Biochemist: The target is a cupin domain-containing protein: MPWETKTISRQPDGIAPDGSEVFLGLECSRGGLAVFVLPAGRISTAVRHRTIEEVWFFIEGEGELWRRSGESEELCHVGPGVFLTIPTGTAFQFRAFEGAPLRFAIATMPPWPGGDEALPADGPWVATEEDESKS

The starting nanobody, numbered sequentially along its chain, is: QVQLVESGGGLVQAGGSLRLSCAASGITFRPDEEGWYRQAPGKERELVAGIRTRDGETYYADSVKGRFTISRDNAKNTVYLQMNSLKPEDTAVYYCAATIYYYVVLEYWGQGTQVTVSS

Modelled complex:
Amino acid sequence: MPWETKTISRQPDGIAPDGSEVFLGLECSRGGLAVFVLPAGRISTAVRHRTIEEVWFFIEGEGELWRRSGESEELCHVGPGVFLTIPTGTAFQFRAFEGAPLRFAIATMPPWPGGDEALPADGPWVATEEDESKS
Amino acid sequence: QVQLVESGGGLVQAGGSLRLSCAASGITFRPDEEGWYRQAPGKERELVAGIRTRDGETYYADSVKGRFTISRDNAKNTVYLQMNSLKPEDTAVYYCAATIYYYVVLEYWGQGTQVTVSS
């Protein structure tokens, strides 16, 4: 078929060091969509993207997302119904409050280009580390 | 649902050849790397050969260089491992793997196919 349909899987496709579950959606030539779940109380690494830009949509849970670009900086409450953007080069970090996981969808444009896209950044929180090399 | 299915394994005499195939289905994001790994009894799984999707660059374990060749048929979404001049030391379960870089490293594995090289 010239088009695709997929139902989100019950199991994640992968788990990030901060414990975020990654559920792949679909990818077109100009962008893709996936769903993410950050466990309650967890904090992402702070990063910036080299080439992509994103739109996020929050589905479930409550948390905060920090962004900085040049002189502009914002700490934003996130929860169900919130949309936000992550322009290329923008440093960001996010965390889930206790009580429930933070579930959100990310549209990434253009499609994720490879393993060197996410660059380290200095954010306001100490990231949660899932011990990928330890039990 | 992502599935990687290996075929072409079996019993072969030393000096012989086998060709392994890995057919992929259900992958909705393009893999960045694909490859073959093997595991002999009592040993750790080791890389045998890989291919990088973006430029087609191939790489091999030293123990198989010059004897094994990895290739890809994009139309069939299938990765091949041509194994020539087989040695008893090549006896192992061979696994196909695909890797996607998307925020994290996502790895997909086949169930494996046995290759047994007799003297």
């Amino acid at each position: 078929m010239p088009w695709e349909t997929k139902t989100i899987s019950r199991q994640p496709d992968g788990i990030a060091p901060d414990g975020s579950e990654v559920f792949l959606g679909l990818e077109c030539s100009r962008g893709g969509l996936a769903v993410f779940v950050l466990p309650a109380g967890r904090i992402s690494t702070a990063v910036r993207h080299r080439t992509i830009e994103e739109v996020w949509f929050f589905i479930e849970g409550e948390g905060e997302l920090w962004r900085r670009s040049g002189e502009s900086e914002e700490l934003c409450h996130v929860g169900p119904g919130v949309f936000l953007t992550i322009p290329t080069g923008t440093a960001f970090q996010f965390r889930a409050f206790e009580g429930a996981p933070l579930r959100f969808a990310i549209a990434t444009m253009p499609p994720w280009p490879g393993g060197d896209e996410a660059l380290p950044a200095d954010g306001p929180w100490v990231a949660t580390e899932e011990d990928e090399s330890k039990s | 649902q992502v599935q990687l299915v290996e075929s072409g394994g079996g019993l072969v005499q030393a000096g012989g050849s086998l060709r392994l195939s890995c057919a992929a289905s259900g992958i909705t994001f393009r893999p960045d790397e694909e490859g073959w790994y093997r595991q002999a009894p009592g040993k750790e799984r080791e890389l045998v050969a890989g291919i990088r999707t973006r430029d087609g660059e191939t790489y091999y374990a030293d123990s198989v260089k010059g004897r094994f060749t990895i290739s890809r048929d994009n139309a069939k979404n299938t990765v091949y491992l041509q194994m020539n001049s087989l040695k008893p030391e090549d006896t192992a379960v061979y696994y196909c793997a695909a890797t996607i870089y998307y925020y994290v490293v996502l790895e997909y594995w086949g169930q494996g196919t046995q290759v047994t090289v007799s003297s």

Structural biologist: None of these binders has been made or assayed, so all structures and effects on binding are computed predictions.

Biochemist: The first mutant is F29→E/L106→W. The binder's F29, in CDR1, lies against target residues L24 through E27, and its L106, in CDR3, touches the target's D13, G14 and L24. What happens?

Structural biologist: Predicted affinity falls sharply, and no reliable bound arrangement emerges. Glutamate may be repelled by the target's E27, and tryptophan may be too bulky, but their effects cannot be separated. The starting design remains the incumbent, the best so far.

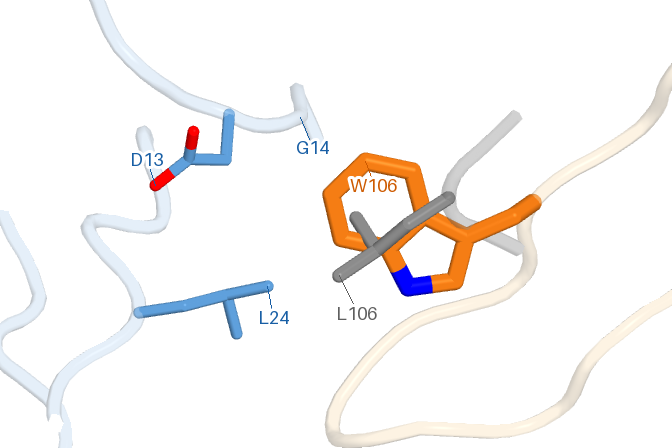
L106→W near the target's D13, G14 and L24, with the old side chain gray, the new one orange and target residues blue. The close-ups each come from a single predicted structure, whose polar contacts are dashed; the text counts only contacts that most of the models share.

Biochemist: What about F29→I alone, swapping the ring on that L24 to E27 stretch for a branched chain?

Structural biologist: It is predicted to bind worse. Isoleucine keeps the target's L24 and E27 but loses G25 and L26, although the binder's R54 gains a hydrogen bond to the target's P113 backbone. A broad ring probably covers this strand better.

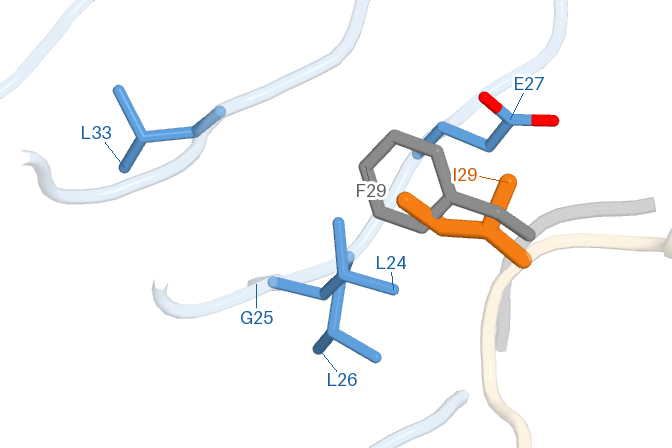
F29→I with target residues L24 through E27 and L33.

Biochemist: In CDR3, I100 only grazes the target's L24, while Y103 rests on the target's F36 and W112 and hydrogen-bonds to its E54 and T108. How does I100→N/Y103→D fare?

Structural biologist: Predicted binding is much weaker, with no dependable model of the complex. Aspartate would bring negative charge toward the target's E54, a plausible cause, though I100→N may contribute.

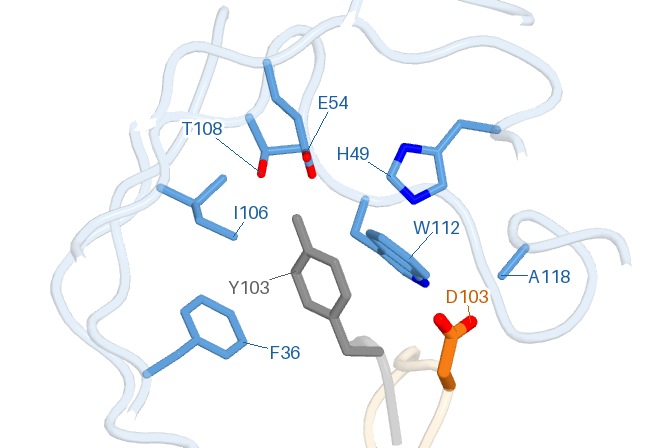
Y103→D, overlaid on the earlier design's pose, with the target's F36, E54, T108 and W112.

Biochemist: And F29→I/Y102→D? Besides F29 on its strand, this changes the CDR3 tyrosine nestled among the target's V22, L24, A34, F36 and W112.

Structural biologist: The pair is predicted to be strongly deleterious, and the binder cannot be placed with confidence. F29→I alone costs less, which points to Y102→D for the further damage. A carboxylate likely suits those nonpolar neighbors poorly.

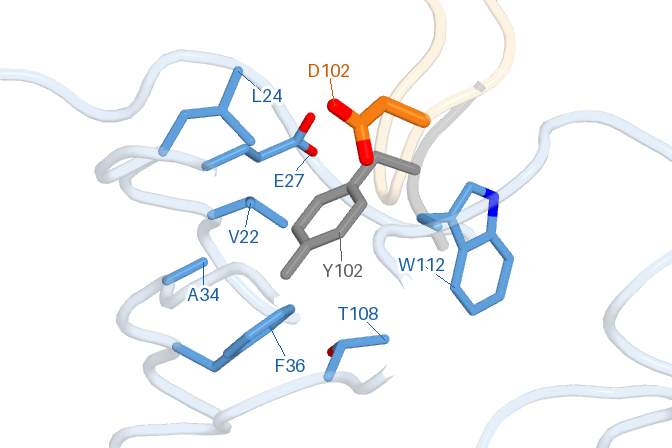
Y102→D among the target's V22, L24, A34, F36 and W112.

Biochemist: D32, in CDR1, just brushes the target's P113 and G114. What does D32→I do?

Structural biologist: Predicted affinity decreases. Isoleucine makes only glancing contact with P113, and the binder's Y108 loses its hydrogen bond to the target's D13. The effect may be indirect, through loop positioning, since the local contacts explain little.

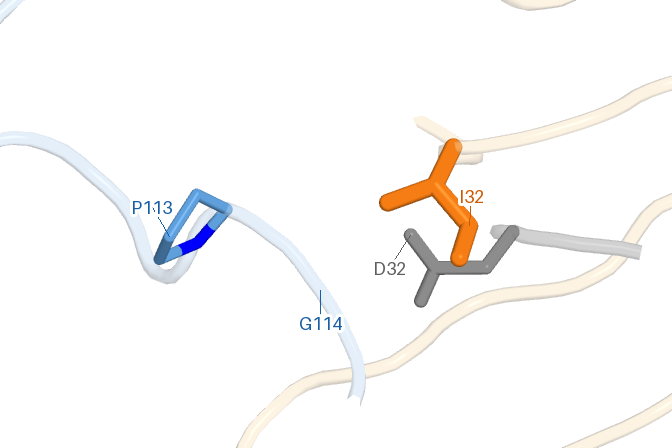
D32→I beside the target's P113 and G114.

Biochemist: Take Y101→L/L106→P. The binder's Y101 lies against the target's G114 and G115, and its backbone hydrogen-bonds to the target's W112. L106 meets the target's D13, G14 and L24.

Structural biologist: That mutant is predicted to bind far worse, and its placement is uncertain. Proline could distort CDR3, and leucine may cover the glycines less well than a flat ring. Either or both could be responsible.

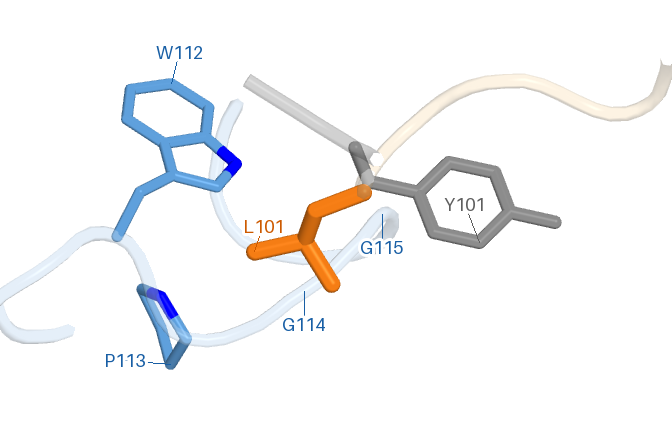
Y101→L, overlaid on the earlier design's pose, with target residues W112 through G115.

Biochemist: How about R52→D/Y103→R? R52, in CDR2, has no lasting contact with the target, whereas Y103 touches the target's F36, W112, E54 and T108.

Structural biologist: Predicted affinity increases, and this becomes the incumbent. R103 keeps the packing against F36 and W112 and the hydrogen bond to T108, reaches the target's I106, and forms a salt bridge with E54. Arginine's long stem and charged tip seem well matched to this site. The binder's D52 stays clear of the target, but its share of the gain is not isolated.

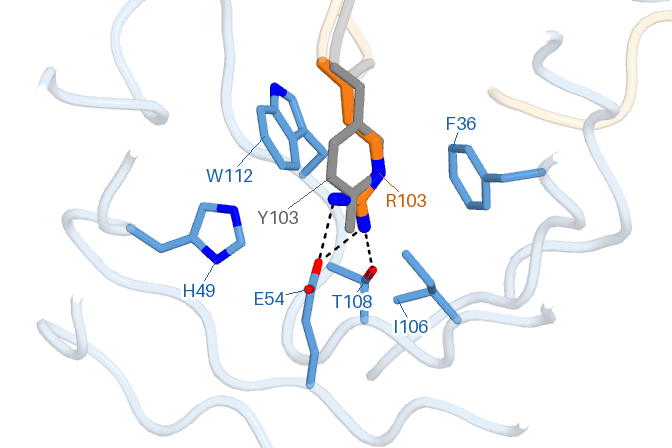
Y103→R with the target's F36, E54, I106, T108 and W112.

Biochemist: On that background comes Y102→K/L106→Y. Y102 occupies the target's nonpolar patch around F36, and L106 now touches the target's D13 and L24.

Structural biologist: Predicted binding weakens greatly, leaving no trustworthy complex. Lysine would put a charge in the nonpolar patch, and tyrosine might crowd position 106, so there are two suspects.

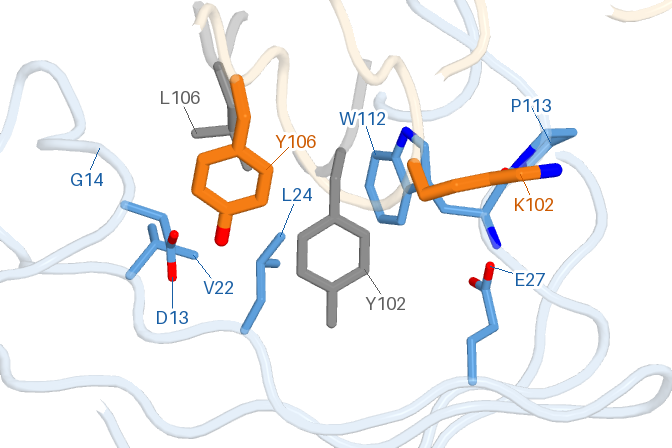
Y102→K/L106→Y, overlaid on the earlier design's pose, near the target's D13, V22, L24 and W112.

Biochemist: What of F29→Y/L106→F? The old residues both touch the target's L24, with F29 extending to its E27 and L106 to its D13.

Structural biologist: Predicted affinity falls. Y29 keeps the strand contacts and hydrogen-bonds to the target's L33 backbone, while F106 adds the target's G14 and V22. The binder's R54 and Y102 gain hydrogen bonds to the target's P113 backbone and T108, respectively, but its Y108 loses the one to D13. That loss may matter, or the larger side chains may fit awkwardly. Added contacts do not guarantee an improvement.

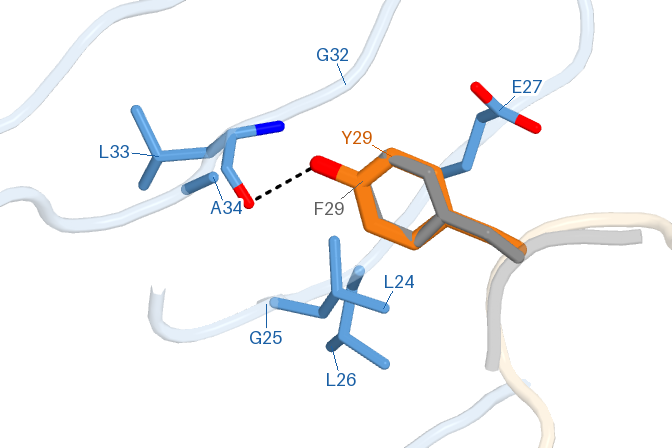
F29→Y with target residues L24 through E27 and L33.

Biochemist: R103→T shortens the residue that pairs with the target's E54 and touches its F36, I106, T108 and W112. What follows?

Structural biologist: Weaker predicted binding. Threonine retains only F36, and the binder's R54 and Y102 again pick up those hydrogen bonds without making up the difference. As a lone replacement, this supports the value of arginine's reach and charge.

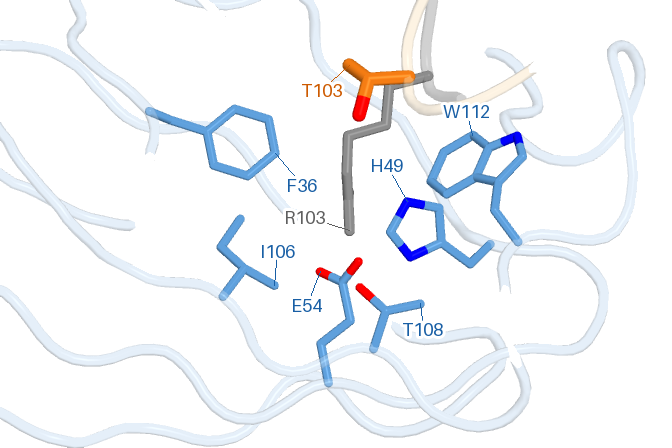
R103→T with the target's F36, E54, I106, T108 and W112.

Biochemist: Y102→K/R103→G alters both neighbors, the ring in the target's nonpolar patch and the arginine paired with its E54.

Structural biologist: Together they are predicted to be highly deleterious, and no convincing binding mode appears. The ring and the salt-bridging side chain are both gone, and glycine may also loosen CDR3. Their separate costs are unknown.

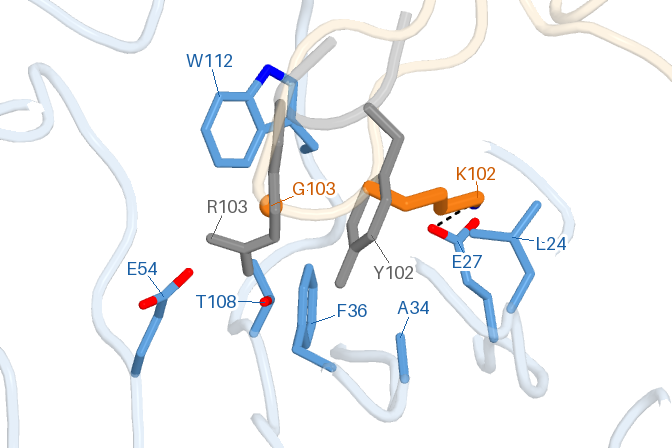
Y102→K/R103→G with the target's L24, A34, F36, E54 and W112.

Biochemist: And Y102→E by itself, where the tyrosine meets the target's V22, L24, A34, F36 and W112?

Structural biologist: Predicted affinity drops steeply, again without a reliable complex. Here one replacement is enough. Every mutant with a charge of either sign at 102 fares very badly, suggesting that this patch needs a large, uncharged side chain.

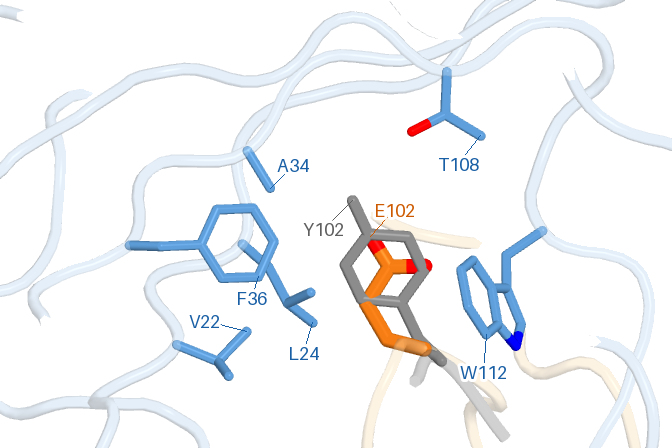
Y102→E among the target's V22, L24, A34, F36 and W112.

Biochemist: F29→W/L106→Y enlarges the binder residues lying on the target's L24 to E27 strand and against its D13 and L24. How does that go?

Structural biologist: It is predicted to bind much worse, and the model cannot settle on an orientation. Crowding at either site is plausible. Every mutant with a ring at 106 has done worse, though each carries another replacement.

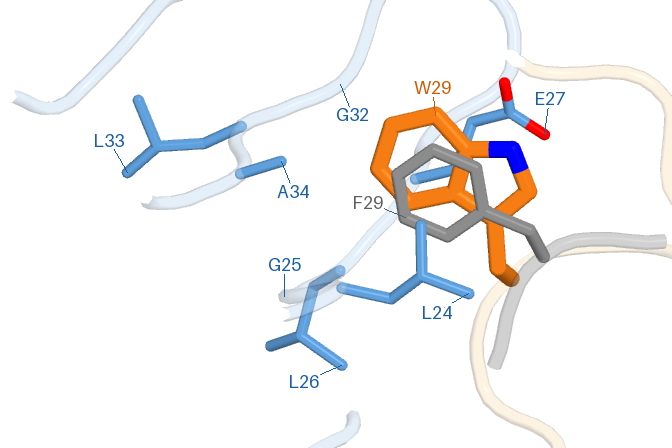
F29→W with target residues L24 through E27 and L33.

Biochemist: L106→I keeps the size of the residue touching the target's D13 and L24 but moves its branch point. Any effect?

Structural biologist: Predicted affinity rises, making this the incumbent. The binder's I106 touches the same target residues, so the contacts do not explain the gain. Branching nearer the backbone might improve the fit or steady the loop.

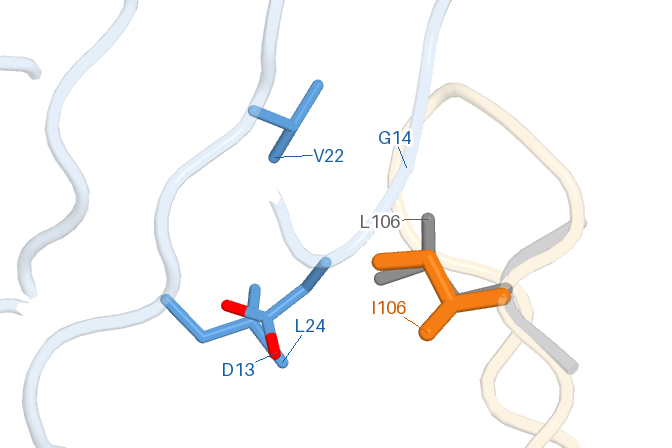
L106→I near the target's D13, G14, V22 and L24.

Biochemist: What about P31→V/T99→I, in CDR1 and CDR3? Neither original residue keeps steady contact with the target.

Structural biologist: The pair is predicted to be beneficial and is carried forward. Neither new residue engages the target consistently either. They might help shape the loops, but that is conjecture, and neither can be credited alone.

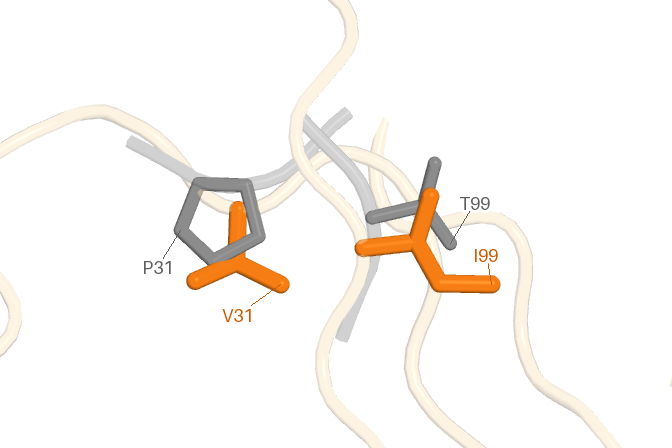
P31→V/T99→I, with no target residue near enough to be drawn.

Biochemist: Which design is best overall?

Structural biologist: That one, which carries P31→V/R52→D/T99→I/Y103→R/L106→I. Its predicted binding is far stronger than that of the starting design, and its interface is modelled with confidence.

Its sequence is: QVQLVESGGGLVQAGGSLRLSCAASGITFRVDEEGWYRQAPGKERELVAGIDTRDGETYYADSVKGRFTISRDNAKNTVYLQMNSLKPEDTAVYYCAAIIYYRVVIEYWGQGTQVTVSS

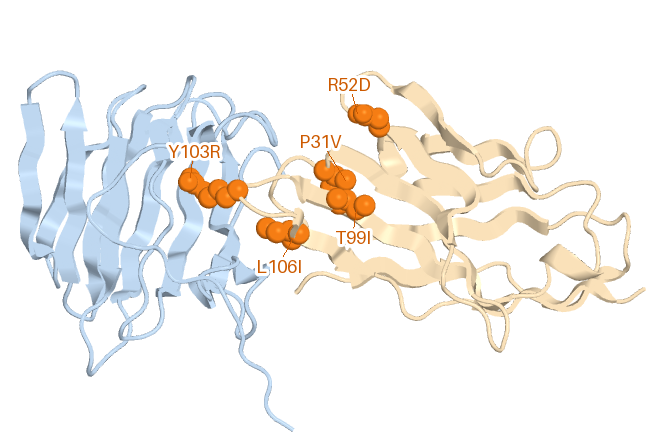
The final complex, with the target pale blue, the binder pale orange and side chains that differ from the start as orange spheres.

Biochemist: So what does this target want from a binder?

Structural biologist: In CDR3, the predictions favor tyrosine at 102, against the target's V22, L24, A34, F36 and W112. Next to it they favor arginine at 103, lying along the target's F36 and W112 and bonding to its E54 and T108. At 106 they prefer a compact hydrophobic residue, with isoleucine the best tried, against the target's D13 and L24. In CDR1, they favor phenylalanine at 29, covering the target's L24 through E27.

Around these, the binder's T28 hydrogen-bonds to the target's K6 and G25 backbone, its R30 backbone to E27, and its Y108 to D13, while its V104 rests on A16. Those binder positions are never varied, so their preferences remain open.

The predictions argue against charge at 102, a short side chain at 103, and isoleucine at 29 or 32. Less certainly, because the evidence comes from paired replacements, they also disfavor acids at 29 or 103, larger rings at 29, and aromatic residues or proline at 106.